Nanobody design against the CoA-binding protein of Veillonella montpellierensis

Target, CoA-binding protein: MTIEEALKKDVVWAVLGATPKENKFGFKLYKRLKSYGYEVYPVNPNAEQVDGDICYSTLTDIPKVVDIVNVVVPEQVGVAAMSECEKLGISTVWLQPGADTDAVINAAKERNINVIIDCVLVQLP

Starting nanobody (numbered sequentially along the chain): QVQLQESGGGLVQPGGSLRLSCAASGSISDLAAVGWYRQPPGKQREWVATITVTGILAYADSVKGRFAISRDNAKNTVYLQMNDLKPEDTAVYYCNAVRGMAESWGQGTQVTVSS

Predicted starting complex, target first:
């Protein structure tokens, strides 16, 4: 899946690292995708809601098939998420700046997960 | 902020085993992830193993099948069982915990694998 394909309006997103804290990238990323009309689900085990919407503890808890995961979490969480993506059949991840560490990229590649390294806020101004 | 204290390091012969412990100052049950990093002599710190709040386990390729991470929420402790140790496993081992988006580091425990 290319950047162009990921930005099609019928693509279903999850934001791993979404947060209710409005000054954090996890909030801004979630809200930006939502404001552009994407179907998007926030994931954060330490939040009940993000921007007034129910937040899920894990990718597995999302009640919809997710096409792409936007990753904005520390390395350990990002690495573990690749295992979860594999189990769920999620074959594309979008790594935000700072989440694109070698360990996360290698974890995705060894599971045949396609990796996009870019910023959603730049692509959706 | 979670405070972390590693223990269980030491000198061991190749093929031996050690169990590292990481004691947290508070509850670990709501941490997004907790796990282990290591810094070999003269090299950068590298990720080793992770356990998430939901119980997902992840390992670096170099330790798969030899190392096992586990946790005991009642004791606020994470363990790293290291089996079939090799000289290249020699490093300072650090515990790292993630709460929300914030990371906390322990001070490290030395593991030396030598004849």
């Amino acid at each position: 899946m290319t950047i162009e394909e990921a930005l099609k309006k019928d693509v279903v997103w999850a934001v791993l690292g979404a947060t209710p804290k409005e000054n954090k990238f996890g909030f801004k990323l979630y809200k930006r995708l939502k404001s552009y009309g994407y179907e998007v689900y926030p994931v954060n085990p330490n939040a009940e809601q993000v921007d007034g919407d129910i937040c899920y503890s894990t990718l597995t808890d999302i009640p919809k098939v997710v096409d792409i995961v936007n990753v904005v979490v520390p390395e350990q969480v990002g690495v573990a998420a690749m295992s979860e993506c594999e189990k769920l059949g999620i074959s594309t991840v979008w790594l935000q700046p700072g989440a694109d560490t070698d360990a996360v990229i290698n974890a995705a590649k060894e599971r045949n997960i396609n990796v996009i390294i870019d910023c959603v806020l730049v692509q959706l101004p | 902020q979670v405070q972390l204290q590693e223990s269980g390091g030491g000198l061991v012969q190749p093929g031996g085993s050690l169990r590292l412990s990481c004691a947290a100052s508070g509850s670990i049950s709501d941490l997004a992830a907790v796990g282990w990093y290591r810094q070999p002599p003269g090299k950068q710190r590298e990720w080793v193993a992770t356990i998430t709040v939901t119980g997902i386990l992840a390992y670096a390729d170099s330790v798969k099948g030899r190392f096992a991470i586990s946790r005991d929420n009642a004791k606020n402790t994470v363990y790293l069982q290291m089996n079939d140790l090799k000289p290249e496993d020699t490093a300072v081992y650090y515990c790292n915990a993630v709460r929300g988006m914030a990371e906390s580091w322990g001070q490290g425990t030395q593991v030396t694998v030598s004849s």

All structures and effects on binding below are a prediction model's presumably reasonable estimates, and none was measured.

1. Val53→Phe/Ala97→Ser was expected to be a much weaker binder than the starting design, which remained the baseline. Val53 in CDR2 had rested against target Pro45, while Ala97 in CDR3 had only grazed target Gln76. The candidate could not be placed reliably on the target. A phenyl ring may have been too large beside the proline, but the two replacements were not separated.

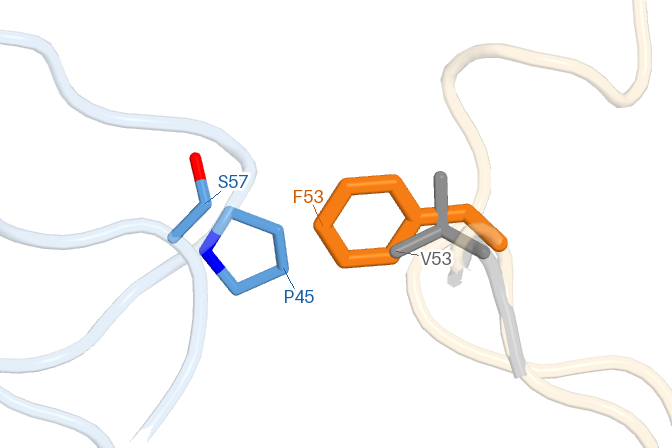
Val53→Phe overlaid on the earlier pose near target Pro45 and Ser57, with the old side chain gray, the new one orange and target residues blue. The close-ups each come from a single predicted structure, whose polar contacts are dashed; the discussion ignores those that don't recur across predictions.

2. Asp30→Ile/Ala33→Trp also gave a much weaker predicted binder. In CDR1, Asp30 had made a backbone hydrogen bond to target Asn46, and Ala33 had lightly touched target Gln76 and Val77. No dependable complex emerged, possibly because tryptophan needed far more room than the methyl group it replaced.

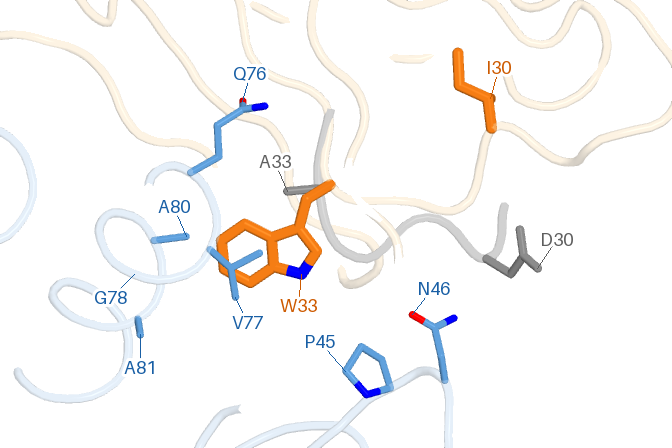
Asp30→Ile/Ala33→Trp overlaid on the earlier pose near target Asn46, Gln76 and Val77.

3. With Thr50→Val/Asn96→Ile, a much weaker binder was expected. Thr50 in CDR2 and Asn96 in CDR3 had both hydrogen-bonded to target Gln76, with the threonine also packing against it. The new binding mode was uncertain. Neither new side chain could form hydrogen bonds, so the glutamine's amide plausibly lost well-fitted polar partners.

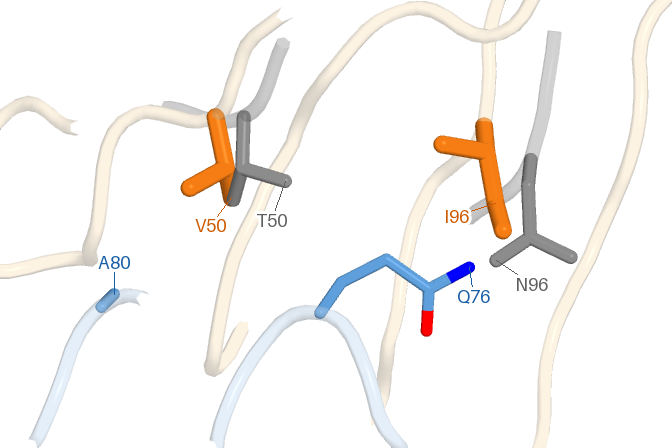
Thr50→Val/Asn96→Ile beside target Gln76 and Ala80.

4. Ala58→Val/Ala97→Arg was predicted to bind far more weakly than the baseline. The alanines had made only marginal contact, Ala58 in CDR2 with target Val79 and Ala97 with target Gln76. The candidate had no trustworthy placement, and those slight contacts did not explain the loss, although a long, charged arginine may have disturbed the base of CDR3.

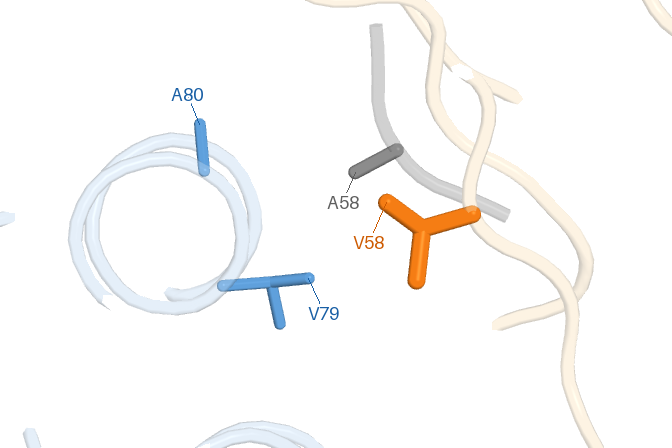
Ala58→Val beside target Val79 and Ala80.

5. Thr54→Ser/Ala58→Val was expected to be a stronger binder and became the baseline. Ser54 in CDR2 only brushed target Thr58, as the threonine had. Val58 now packed against Val79 and Ala80 on a target helix, while binder Ile56 lost its packing on that alanine. Better coverage of this hydrophobic patch was the likeliest source of the gain, though the serine could have contributed. The result also cast suspicion on Arg97 in candidate 4.

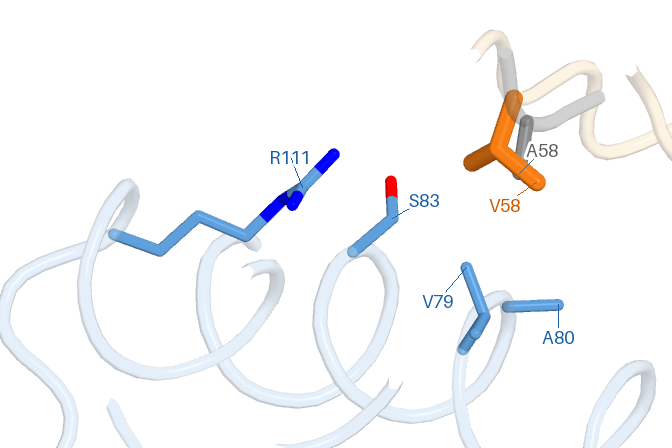
Ala58→Val with target Val79, Ala80, Ser83 and Arg111.

6. Gly55→Asp/Met101→Asn produced a much weaker predicted binder than the new baseline. Gly55 in CDR2 had made no consistent contact, whereas Met101 in CDR3 had lain against target Gly17 and Val73. The complex could not be modelled with confidence. A short, polar asparagine was probably a poor substitute for methionine between these target loops.

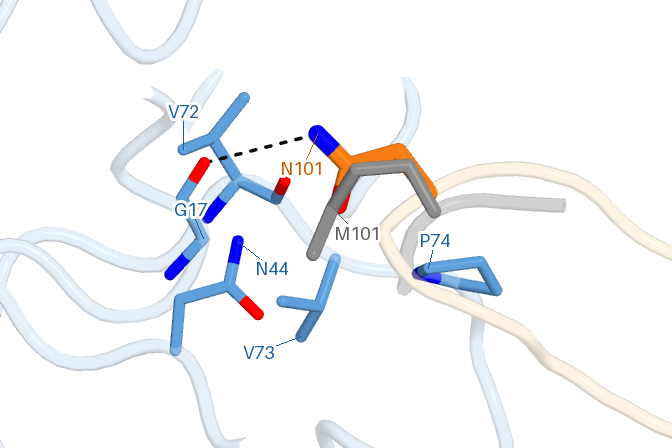
Met101→Asn among target Gly17, Asn44, Val73 and Pro74.

7. Arg99→Phe/Met101→Asn/Ala102→Asp, all in CDR3, was expected to be a much weaker binder. Asn101 exchanged the methionine's packing for a hydrogen bond to the backbone of target Gly17. Arg99 had skimmed target Asn46, but neither Phe99 nor Asp102 found a steady partner. The nanobody shifted, losing the backbone hydrogen bond from Asp30 to target Asn46 and the packing of Ala33 and Tyr37 on target Gln76. The new polar contact apparently did not make up for these losses.

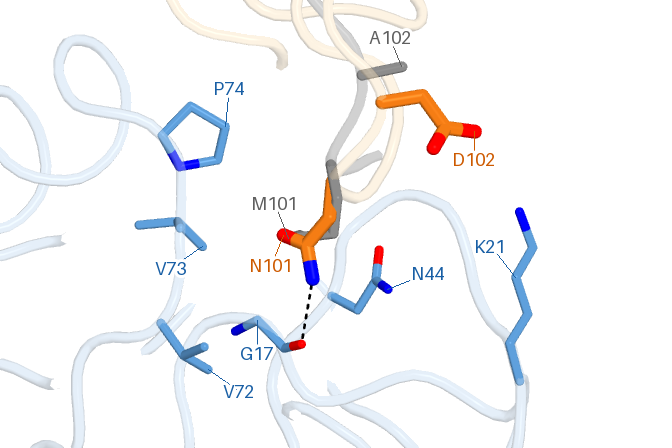
Met101→Asn/Ala102→Asp with target Gly17, Lys21, Asn44 and Val73.

8. For Val34→Met/Arg99→Pro/Gly100→Ser, the prediction was a far weaker binder. Val34 in CDR1 had been in faint contact with target Gln76, and Arg99 with target Asn46, to which Gly100 had made a backbone hydrogen bond. No convincing arrangement was found. Adding proline and removing glycine both restrict a backbone, so CDR3 may have been unable to keep its shape.

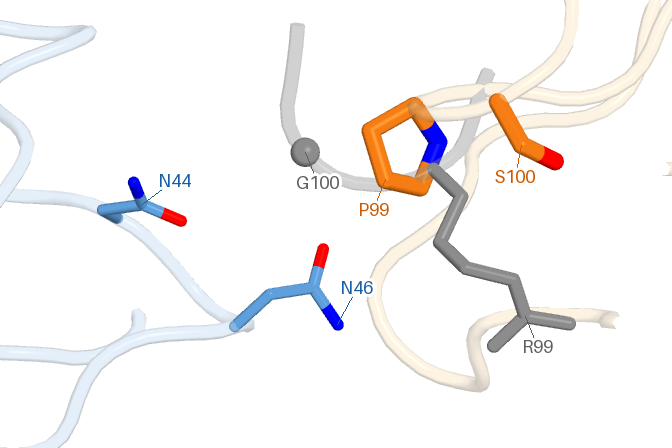
Arg99→Pro/Gly100→Ser overlaid on the earlier pose near target Asn44 and Asn46.

9. Gly55→Asp/Arg99→Phe/Ala102→Asp was expected to be a stronger binder, and all three replacements entered the baseline. Phe99 packed against target Asn46, which arginine had scarcely reached. Asp102 formed a salt bridge with target Lys21, where alanine had had no partner. Asp55 made no steady contact, and binder Ala33 lost its packing on target Gln76. Candidate 7 had also carried Phe99 and Asp102, which suggested that their contacts depended on Met101 holding the loop in place, although a role for Asp55 was not excluded.

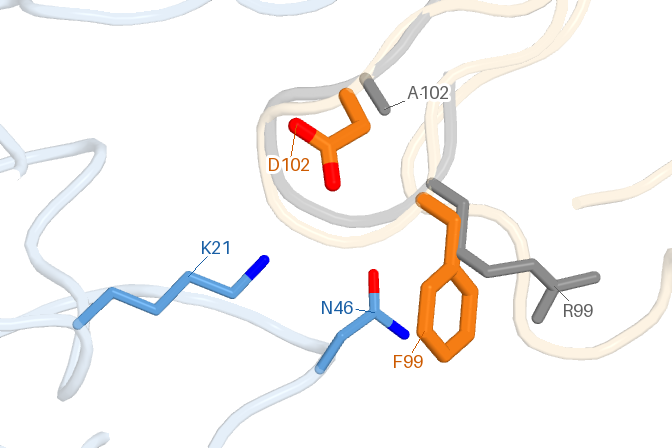
Arg99→Phe/Ala102→Asp with target Lys21 and Asn46.

10. Asp30→Glu/Gly100→Ala/Asp102→Ser made for a much weaker expected binder than that baseline. None of the new residues held a contact. The backbone hydrogen bonds from positions 30 and 100 to target Asn46 disappeared, along with the salt bridge to target Lys21. Binder Phe99 also came off target Asn46, and binder Glu103 off target Pro74. Together, these modest chemical changes seemed to loosen much of the hold on the target's loops.

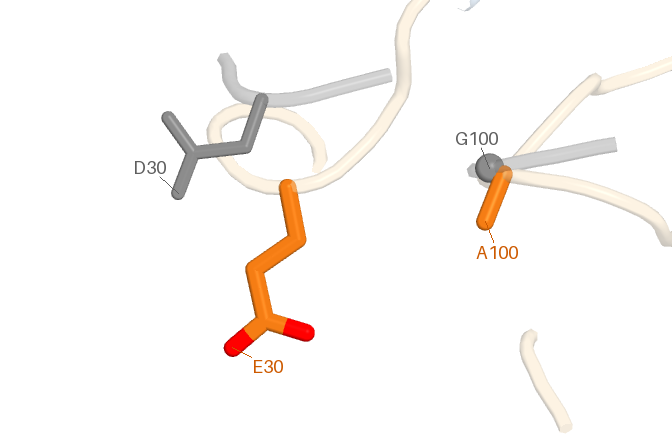
Asp30→Glu/Gly100→Ala with the old binder overlaid on the new pose and no target residue near enough to draw.

11. Gly35→Asp/Ala97→Asp/Phe99→Ala was predicted to be a far weaker binder. Gly35 in CDR1 had made a backbone hydrogen bond to target Gln76, Ala97 had just reached the same residue, and Phe99 had leaned on target Asn46. The candidate's position was unresolved. The carboxylates may have crowded the glutamine's site or become buried, while alanine could hardly have replaced the ring's packing.

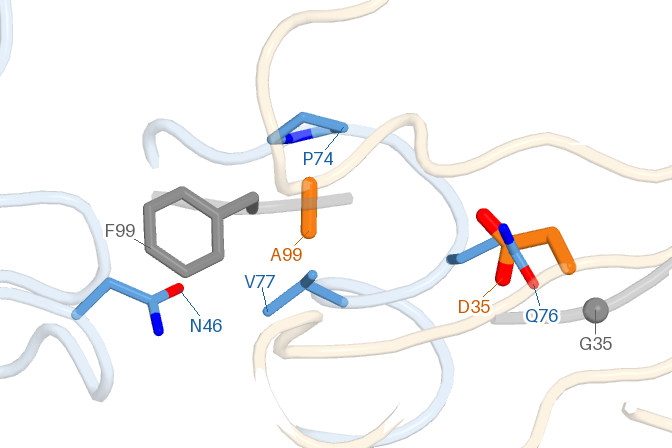
Gly35→Asp/Phe99→Ala overlaid on the earlier pose near target Asn46, Pro74, Gln76 and Val77.

12. A much weaker binder was also expected from Thr50→Tyr/Gly100→Thr. The replacements altered Thr50, a hydrogen-bond partner of target Gln76, and Gly100, a backbone partner of target Asn46. With no reliable complex to inspect, plausible causes were tyrosine's bulk in a closely fitted site and threonine's branching in a loop that favored glycine.

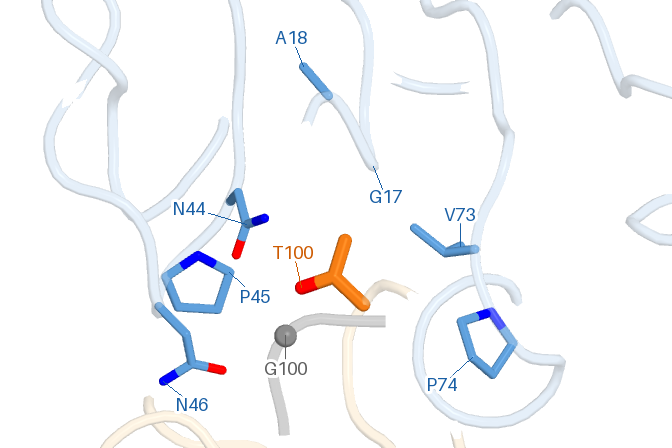
Gly100→Thr overlaid on the earlier pose near target Gly17, Asn44, Pro45 and Asn46.

13. Ala33→Ser/Ile56→Val was expected to bind much more weakly. In the baseline, Ala33 had only grazed target Gln76 and Val77, and Ile56 in CDR2 had sat at the edge of target Ala80, Ser83 and Glu84. The candidate could not be positioned with any certainty, and these light contacts did not account for so large a loss.

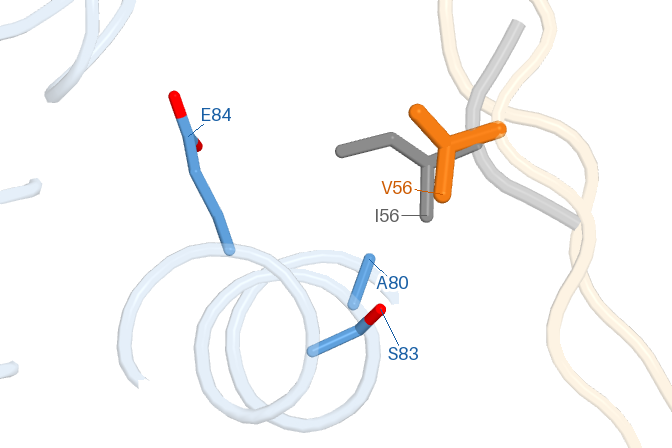
Ile56→Val overlaid on the earlier pose near target Ala80, Ser83 and Glu84.

14. Thr50→Ser/Val98→Ile yielded a far weaker predicted binder. Thr50 had both hydrogen-bonded to and packed against target Gln76, and Val98 in CDR3 had nestled against target Pro74 and Val77. The new contacts could not be assigned. Serine kept the hydroxyl but lacked the methyl, and isoleucine added a carbon, so exact shape probably mattered at one or both sites.

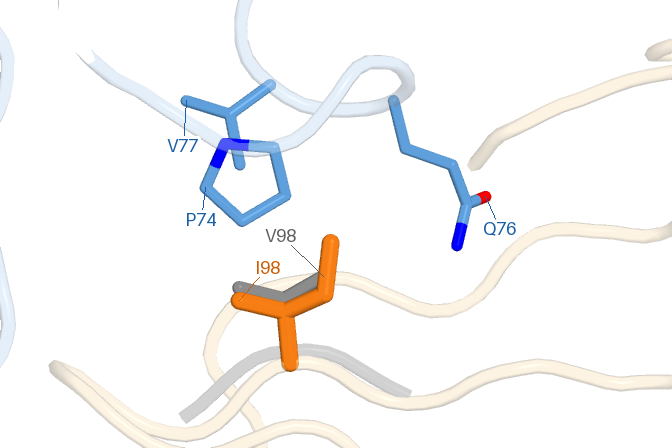
Val98→Ile overlaid on the earlier pose near target Pro74, Gln76 and Val77.

15. Thr50→Val/Ser54→Asp was expected to be a much weaker binder. Valine kept threonine's shape but lacked the hydroxyl for bonding to target Gln76, while aspartate put a charge where serine had brushed target Thr58. No credible binding mode was obtained. Alongside candidates 3, 12 and 14, this suggested that position 50 needed both shape and hydroxyl, although it was never changed alone.

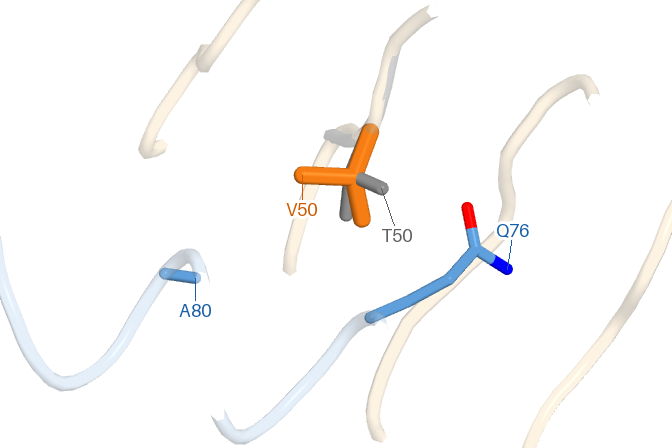
Thr50→Val beside target Gln76 and Ala80.

16. Ile56→Val/Met101→Tyr was expected to be a weaker binder and was not kept. Val56 lightly touched target Ala80 and Ser83 but no longer reached Glu84. Tyr101 retained the methionine's contacts with target Gly17, Val73 and Pro74 and extended to Asn44, Pro45 and Val77. Binder Ala33 and Val98 gained packing on target Gln76. In the framework, however, Tyr37 lost its packing on target Glu75 and Gln76, and Trp47 on target Ala103. The larger ring may have gained local contact at the expense of the framework's fit.

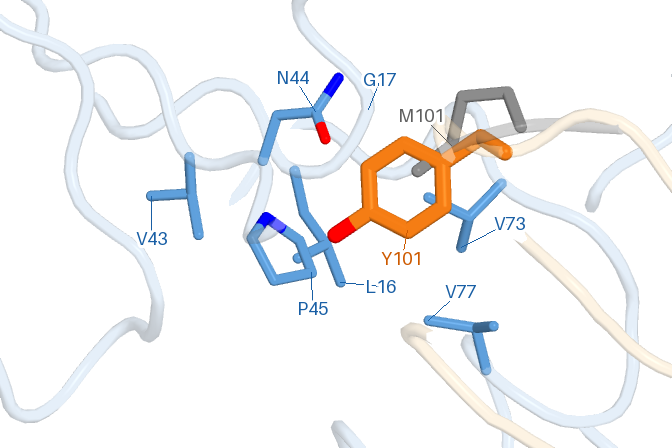
Met101→Tyr among target Gly17, Asn44, Pro45, Val73 and Val77.

The best design was candidate 9, carrying Thr54→Ser/Gly55→Asp/Ala58→Val/Arg99→Phe/Ala102→Asp. It was expected to be a much stronger binder than the starting nanobody, and its interface was predicted with confidence.

Final sequence: QVQLQESGGGLVQPGGSLRLSCAASGSISDLAAVGWYRQPPGKQREWVATITVSDILVYADSVKGRFAISRDNAKNTVYLQMNDLKPEDTAVYYCNAVFGMDESWGQGTQVTVSS

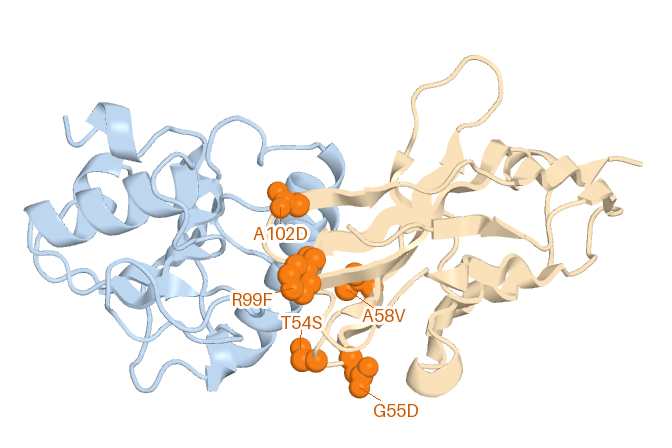
The final complex, with the target pale blue, the binder pale orange and side chains that differ from the start as orange spheres.

The predictions favored a binder that surrounded target Gln76 with closely fitted hydrogen-bond partners: Thr50, Asn96 and the backbone of Gly35. Binder Tyr37 packed alongside and hydrogen-bonded to target Glu75. Hydrophobic side chains covered the nearby surface, with Trp47 and Val58 at target Val79, Val53 at target Pro45, Val98 at target Pro74 and Val77, and a flexible Met101 at target Gly17, Val73 and Pro74. Target Asn46 was best served by backbone hydrogen bonds from Asp30 and Gly100 and an aromatic ring at position 99. Complementary charges completed the interface, pairing binder Asp102 with target Lys21 and binder Lys64 with target Glu110, although binder Asp61 remained near that like-charged glutamate.

The predictions disfavored candidates that replaced binder Thr50 or Gly100, put bulk or charge at positions 33, 35 or 97, enlarged Val53 or Val98, or exchanged Met101 for asparagine or, less severely, tyrosine. Because replacements always came in combination, each of these single-position preferences remained an inference.